The target is peptide methionine sulfoxide reductase MsrA: MDKARFAMGCFWGSEAAFRHLPGVTATTVGYSGGSTVDPTYKQVCSNRTGHAETVEVEFDPGVVSYEKLLDVFWENHDPTTLDRQGPDVGSQYRSAIFYLTPAQEAAARASKQALETSGALHRPVVTTITPAAPFYRAEEYHQQYLEKNGMAACHMPSR

The starting binder is a nanobody, numbered sequentially along its chain: EVQLVESGGGLVQPGGSLRLSCAASGRTDRIKITGWFRQAPGQEREFVALILIAVGATDYSDSAKGRFTISRDNAKNTVYLQMNSLKPEDTGVYFCAALSSLRGGFDYWGQGTQVTVSS

Predicted complex (target, then binder):
Amino acid sequence: MDKARFAMGCFWGSEAAFRHLPGVTATTVGYSGGSTVDPTYKQVCSNRTGHAETVEVEFDPGVVSYEKLLDVFWENHDPTTLDRQGPDVGSQYRSAIFYLTPAQEAAARASKQALETSGALHRPVVTTITPAAPFYRAEEYHQQYLEKNGMAACHMPSR
Amino acid sequence: EVQLVESGGGLVQPGGSLRLSCAASGRTDRIKITGWFRQAPGQEREFVALILIAVGATDYSDSAKGRFTISRDNAKNTVYLQMNSLKPEDTGVYFCAALSSLRGGFDYWGQGTQVTVSS
């Protein structure tokens, strides 16, 4: 089993994009890429921690490739908006890939370059590609939130 | 395969409005991005607007921002371009295009619909 980590806006929707893909064996939502240890959701929402809302995907590489996970990543968010995803404004909603291996770094950079040269998007791709930092599992009520609540999108703000 | 059919073009006065439609058929589940492009005589085809089908995110050219709105009706497999405050420089043939792979470019194109803005 391998792991992959992506930030692509609200992690409820991020988890839903991967969770039922064949070959994905587990998903966990959390915080990564910032400067604080063991942040809470409220701390992350202050936009002072530097953490991004991140989905960790556990997958069987014999069934689904990291490159396929990258396709899902690119297809399921807007990677051209700095420190935001649609109506969700703040560095916590940024587009980022946190690679765990040199092979993941190479694949991520190649896929970003392919997207940029395709002409599919008319603004620059702003996704950062950085080494994995500590991943902090978010509070249990965030895990599988859309599935537990029978919802298609993040429309239930309590923050 | 994906087929795209545009409609809604026509002759309109400056300041007027038109609504273009792009109806998709065939393997529409493959469509990741739908966009509108336009081409005036003697000019290169230029980007107008796009929408990411899965999430509804939109982008516009500088000339379209604030005047044009791209939207979608996924139940009808149709993408719309609402064009308001039309100007003579908006005149041209408007093409709907679809992209099925983010690693490639726009790979399906409609035949175009004429928009003419003149007094």

Every structure and outcome here is computed by prediction, not measured.

## Mutant 1

The binder receives p.Ala57Asn in CDR2, with p.Arg103Tyr and p.Gly104Asn in CDR3. On the target, Ala57 packs against Asp78, Arg103 salt-bridges Asp71 and touches Ala114, and Gly104 grazes Ser118 and Ala120.

Together, the substitutions likely make a much looser binder than the starting design. No reliable bound structure emerges, so the cause is unclear.

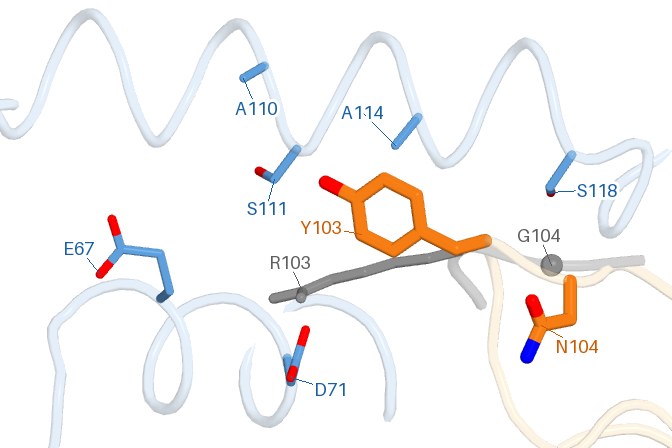
Binder p.Arg103Tyr and p.Gly104Asn are overlaid on the earlier pose near target Asp71, Ala114 and Ser118, with old side chains gray, new ones orange and target residues blue. Throughout, dashed lines are the polar contacts of just the one model drawn; the text goes by what most predictions agree on, which may be fewer bonds.

## Mutant 2

This mutant pairs p.Lys32Arg in CDR1 with p.Val55Ile in CDR2. Lys32 salt-bridges target Glu75, while Val55 rests on target Asn76 and His77.

Predicted recognition is far poorer than in the starting design. Both substitutions are conservative, but the binder's placement is too uncertain to explain the loss.

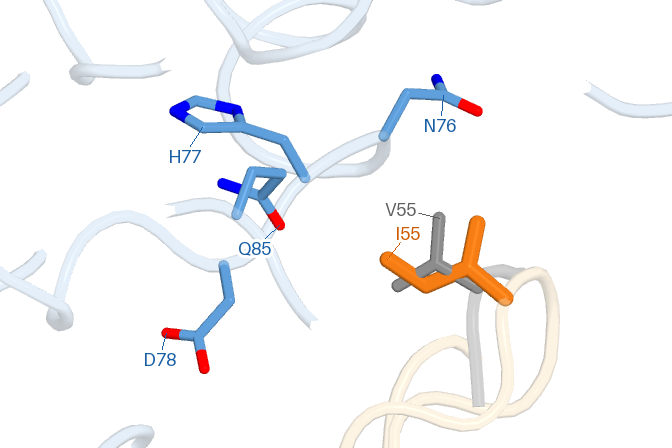
Binder p.Val55Ile is overlaid on the earlier pose beside target Asn76 and His77.

## Mutant 3

Here p.Val55Ile, next to target Asn76 and His77, accompanies p.Arg103Thr, which replaces the arginine paired with target Asp71.

Following these substitutions, the binder is expected to bind much more weakly. Without a dependable pose, neither can be blamed, and the starting design stays.

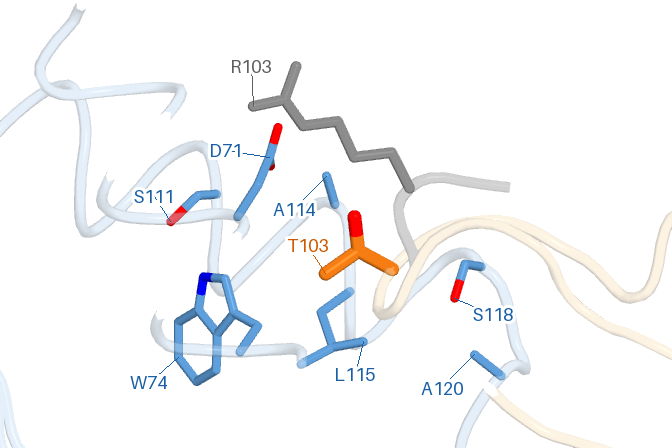
Binder p.Arg103Thr is overlaid on the earlier pose near target Asp71 and Ala114.

## Mutant 4

Now p.Lys32Arg joins p.Ala57Leu. The original residues contact target Glu75 and Asp78, respectively.

Modelled binding suffers badly against the starting design. The complex is again too uncertain to show why.

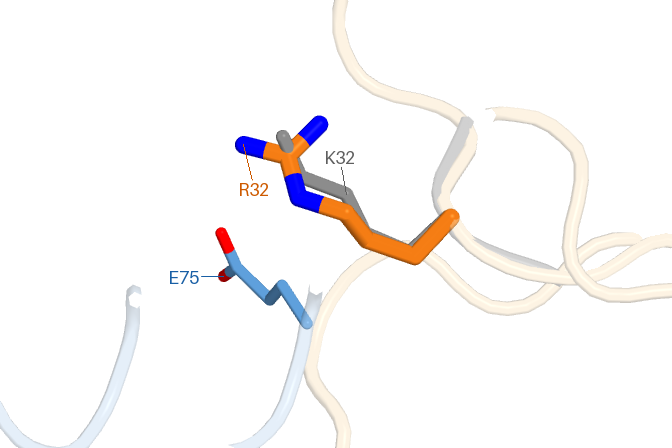
Binder p.Lys32Arg is overlaid on the earlier pose beside target Glu75.

## Mutant 5

Both p.Ser100Thr and p.Gly104Lys lie in CDR3. Ser100 has no lasting target contact, and Gly104 only brushes target Ser118 and Ala120.

The pair strengthens predicted binding and is kept in the best design so far. Neither new residue touches the target consistently, so contacts do not explain the gain. A branched threonine and the loss of a flexible glycine might steady the loop.

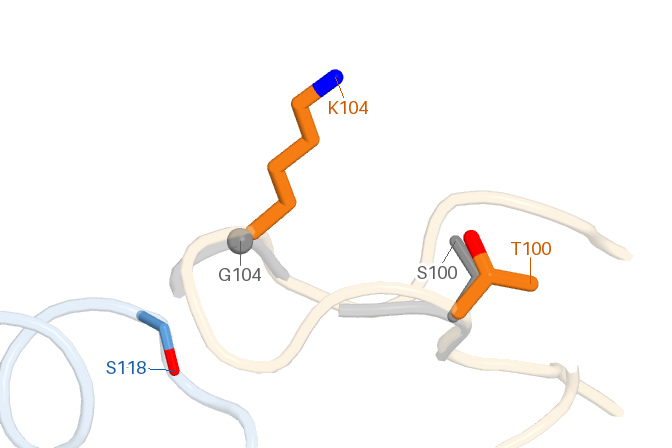
Binder p.Gly104Lys and p.Ser100Thr are shown with target Ser118.

## Mutant 6

This mutant combines p.Leu50Phe in CDR2 with p.Leu99Ile and p.Leu102Ala in CDR3. On the target, Leu50 skims Ala120, Leu121 and His122, and Leu99 packs against Ala120. Leu102 lies on Trp74, Glu75 and Leu115, with a backbone hydrogen bond to Ser118.

The result is likely a far looser binder than the best design so far. It has no trustworthy pose. Losing the broad hydrophobic contact of Leu102 is a plausible cause, though that substitution is not tested alone.

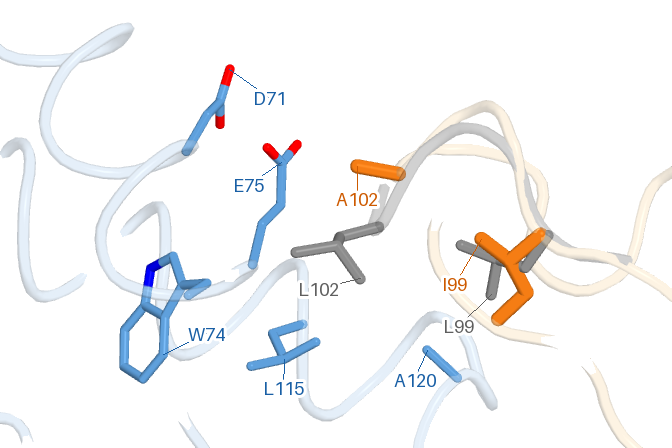
Binder p.Leu102Ala and p.Leu99Ile are overlaid on the earlier pose near target Trp74, Leu115 and Ala120.

## Mutant 7

The substitutions p.Lys32Arg and p.Ala57Leu return, facing target Glu75 and Asp78, alongside p.Phe106Tyr in CDR3. Phe106 only grazes target Gly119 and Ala120.

Predicted recognition improves over the best design so far, and all three are carried forward. Tyr106 packs on target Ala120 and hydrogen-bonds to its backbone, using a hydroxyl that phenylalanine lacks. Arg32 keeps the Glu75 salt bridge, though near the target's like-charged Lys68, and Leu57 rests on Asp78. Binder Leu52, Leu102 and Arg103 gain contacts with target Glu75, Ala120 and Ser111, respectively, while Val55 loses His77.

The hydrogen bond may explain the contrast with mutant 4, but the substitutions inherited from mutant 5 could also matter.

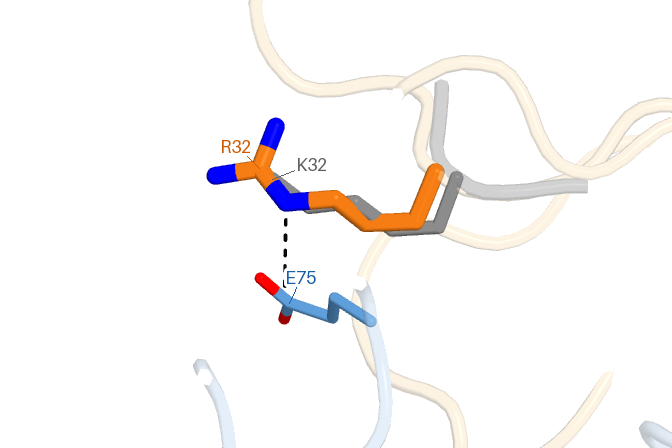
Binder p.Lys32Arg is shown beside target Glu75.

## Mutant 8

This time p.Val55Ile comes alone. Val55 currently packs only against target Asn76.

Following this substitution, the binder is predicted to bind more strongly, and Ile55 is kept. It touches both Asn76 and His77, so its extra carbon probably fills a small gap. Mutants 2 and 3 also carried it, which suggests that context matters.

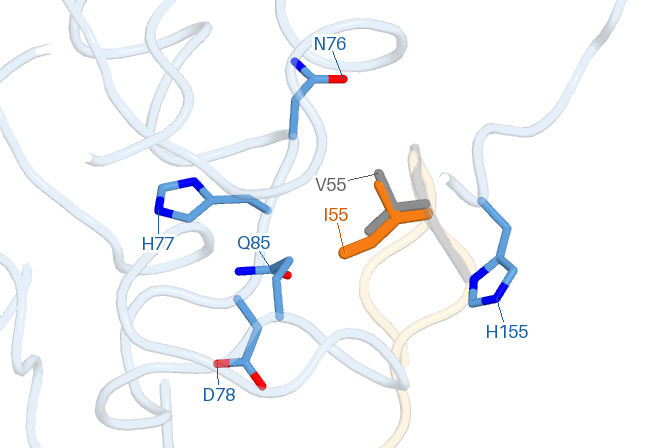
Binder p.Val55Ile is shown beside target Asn76 and His77.

## Mutant 9

The single substitution is p.Ile33Tyr in CDR1, where isoleucine packs against target Ala120.

Computed binding suffers greatly relative to the best design so far. Tyr33 reaches target Leu121 as well as Ala120, but binder Leu102 loses its Ser118 hydrogen bond and Ala120 contact, and Arg103 leaves target Ser111. The bulky ring probably crowds CDR3 out of position.

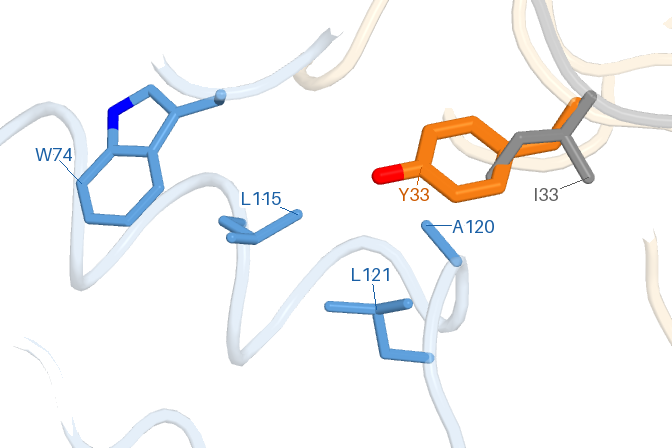
Binder p.Ile33Tyr is shown near target Ala120 and Leu121.

## Mutant 10

Here p.Ile33Tyr comes with p.Leu50Asp. Ile33 sits on target Ala120, and Leu50 lightly touches that residue, Leu121 and His122.

The pair sharply weakens predicted binding compared with the best design so far. The pose shifts, and Tyr33 again touches Ala120 and Leu121. Asp50 hydrogen-bonds to the Leu121 backbone, and binder Asp59 to His122. Binder Leu102 gains target Ala114 but loses Ser118 and Ala120, while the Arg103 salt bridge breaks. The new hydrogen bonds apparently cannot repay the disturbance to CDR3.

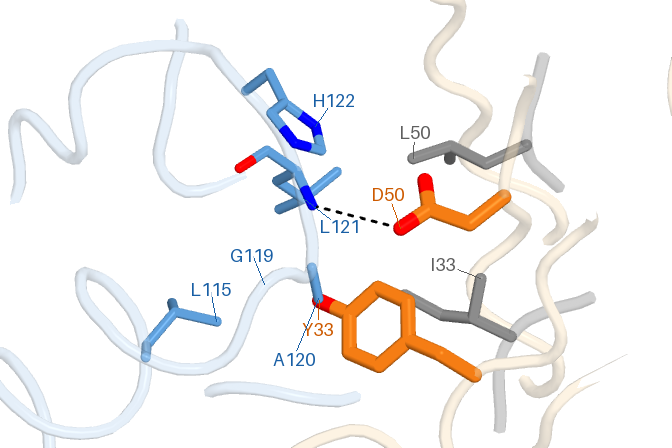
Binder p.Ile33Tyr and p.Leu50Asp are shown near target Ala120, Leu121 and His122.

## Mutant 11

The substitutions are p.Leu57Lys, p.Arg103Val and p.Gly105Leu. On the target, Leu57 touches Asp78, Arg103 contacts Asp71, Ser111 and Ala114, and Gly105 brushes Ser118.

They likely make the binder much looser than the best design so far. Lysine might seem a natural partner for Asp78, but no convincing pose supports that pairing or reveals a culprit.

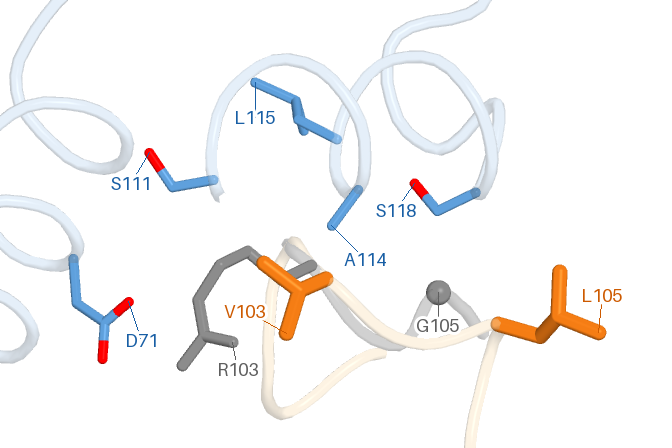
Binder p.Arg103Val and p.Gly105Leu are shown near target Asp71, Ala114 and Ser118.

## Mutant 12

This mutant carries p.Ile33Ser, p.Ile55Leu and p.Gly105Ala. On the target, Ile33 touches Ala120, Ile55 covers Asn76 and His77, and Gly105 grazes Ser118.

Modelled recognition is far poorer than in the best design so far. Leu55 and Ala105 preserve their predecessors' contacts, but Ser33 has no steady partner. Binder Leu102 trades target Leu115 for Glu75, Leu52 loses Glu75, and Tyr106 loses its hydrogen bond. Serine may be too small and polar to support the packing around Ala120, although the other substitutions could contribute.

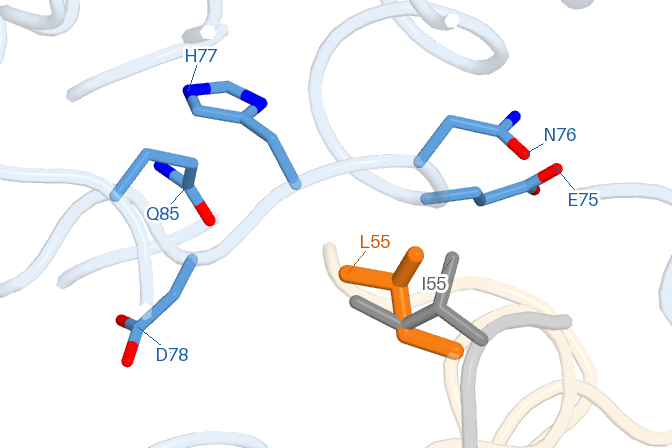
Binder p.Ile55Leu is shown beside target Asn76 and His77.

## Mutant 13

Both p.Ile55Leu and p.Leu57Gly alter CDR2, where the existing side chains cover target Asn76, His77 and Asp78.

Following these substitutions, the binder is expected to bind far more weakly than the best design so far. Glycine removes a packing side chain and may loosen the loop, but no reliable pose is available to check this.

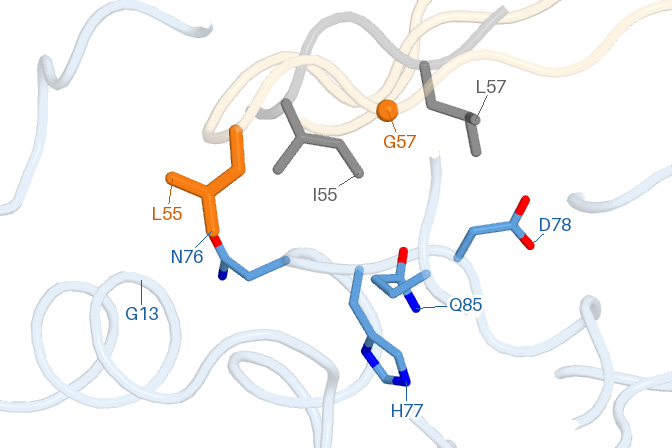
Binder p.Ile55Leu and p.Leu57Gly are shown near target Asn76, His77 and Asp78.

## Mutant 14

Here p.Leu57Phe joins p.Lys104Ser and p.Gly105Phe. Leu57 rests on target Asp78, while Lys104 and Gly105 now both skim target Ser118.

Predicted binding suffers heavily against the best design so far. Phe57 retains Asp78, Ser104 brushes Ser118 and Ala120, and Phe105 packs on target Gly119. Binder Arg32 is no longer close to target Lys68, but Arg103 loses its packing on Ser111 and Ala114. A large ring replacing glycine may reshape CDR3, though the three effects cannot be separated.

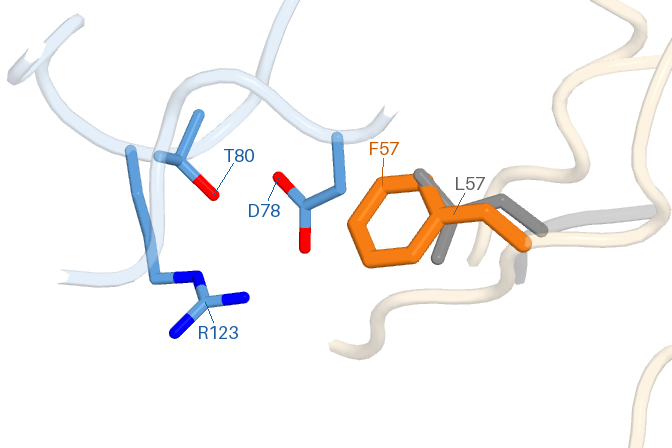
Binder p.Leu57Phe is shown near target Asp78, Thr80 and Arg123.

## Mutant 15

In CDR3, p.Arg103Thr accompanies p.Asp107Glu. Arg103 salt-bridges target Asp71 and packs on Ser111 and Ala114, whereas Asp107 has no persistent contact.

The pair strengthens predicted binding over the best design so far and is kept. Thr103 gives up the salt bridge and packs on target Ala114 and Leu115, while Glu107 still has no steady partner. Binder Leu50, Asp59 and Leu102 gain packing on target Leu121, His122 and Glu75, respectively. A compact threonine may let the binder settle closer, but Glu107 could contribute, and p.Arg103Thr fared differently in the context of mutant 3.

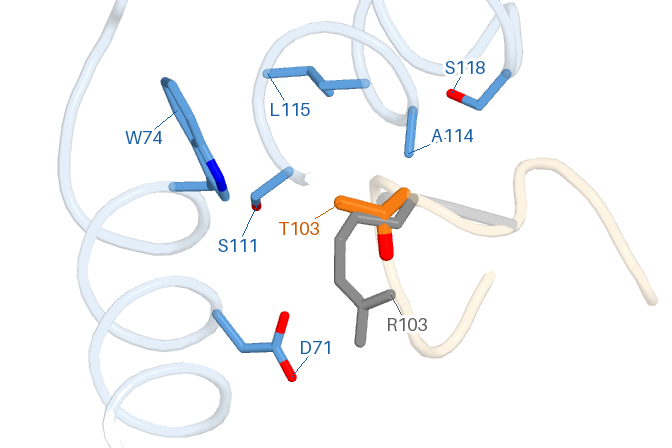
Binder p.Arg103Thr is shown near target Asp71, Ala114 and Leu115.

## The final design and the target's preferences

Mutant 15 is the best overall, with a confidently modelled interface and far better predicted binding than the start. It carries p.Lys32Arg, p.Val55Ile, p.Ala57Leu, p.Ser100Thr, p.Arg103Thr, p.Gly104Lys, p.Phe106Tyr and p.Asp107Glu.

Its sequence is: EVQLVESGGGLVQPGGSLRLSCAASGRTDRIRITGWFRQAPGQEREFVALILIAIGLTDYSDSAKGRFTISRDNAKNTVYLQMNSLKPEDTGVYFCAALTSLTKGYEYWGQGTQVTVSS

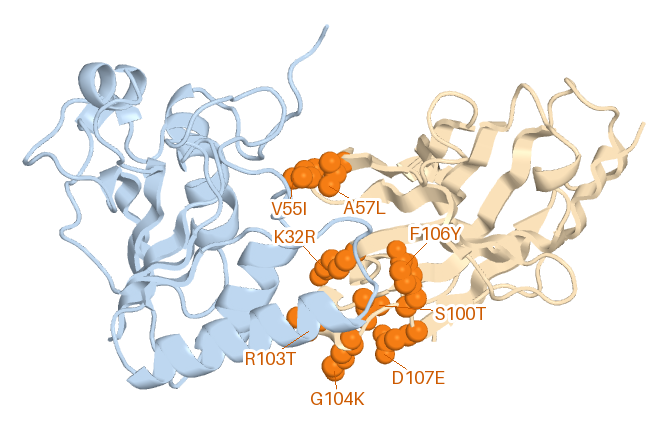
The final complex shows the target in pale blue and the binder in pale orange, with side chains that differ from the start as orange spheres.

The predictions favor close hydrophobic packing around target Ala120, supplied by binder Ile33, Leu99, Leu102 and Tyr106, with the tyrosine adding a hydrogen bond. Leu102 also spans target Trp74, Glu75 and Leu115, and its backbone bonds to Ser118. Beside it, a small threonine at binder position 103 can suffice without the Asp71 salt bridge.

In CDR2, they favor aliphatic side chains: Leu50 on target Leu121, Leu52 on Glu75, Ile55 on Asn76 and His77, and Leu57 on Asp78. The binder's framework Phe47 rests on target His122. Two salt bridges remain, from a positive residue at binder position 32 to target Glu75 and from binder Asp59 to target Arg123.

The clearest thing to avoid is tyrosine at binder position 33. Serine there, shrinking Leu102, and replacing Leu50, Leu57 or Gly105 in the final design also look unfavorable, though these were tried only in combinations. Overall, the predictions favor modest gains in packing that leave CDR3 seated on the target.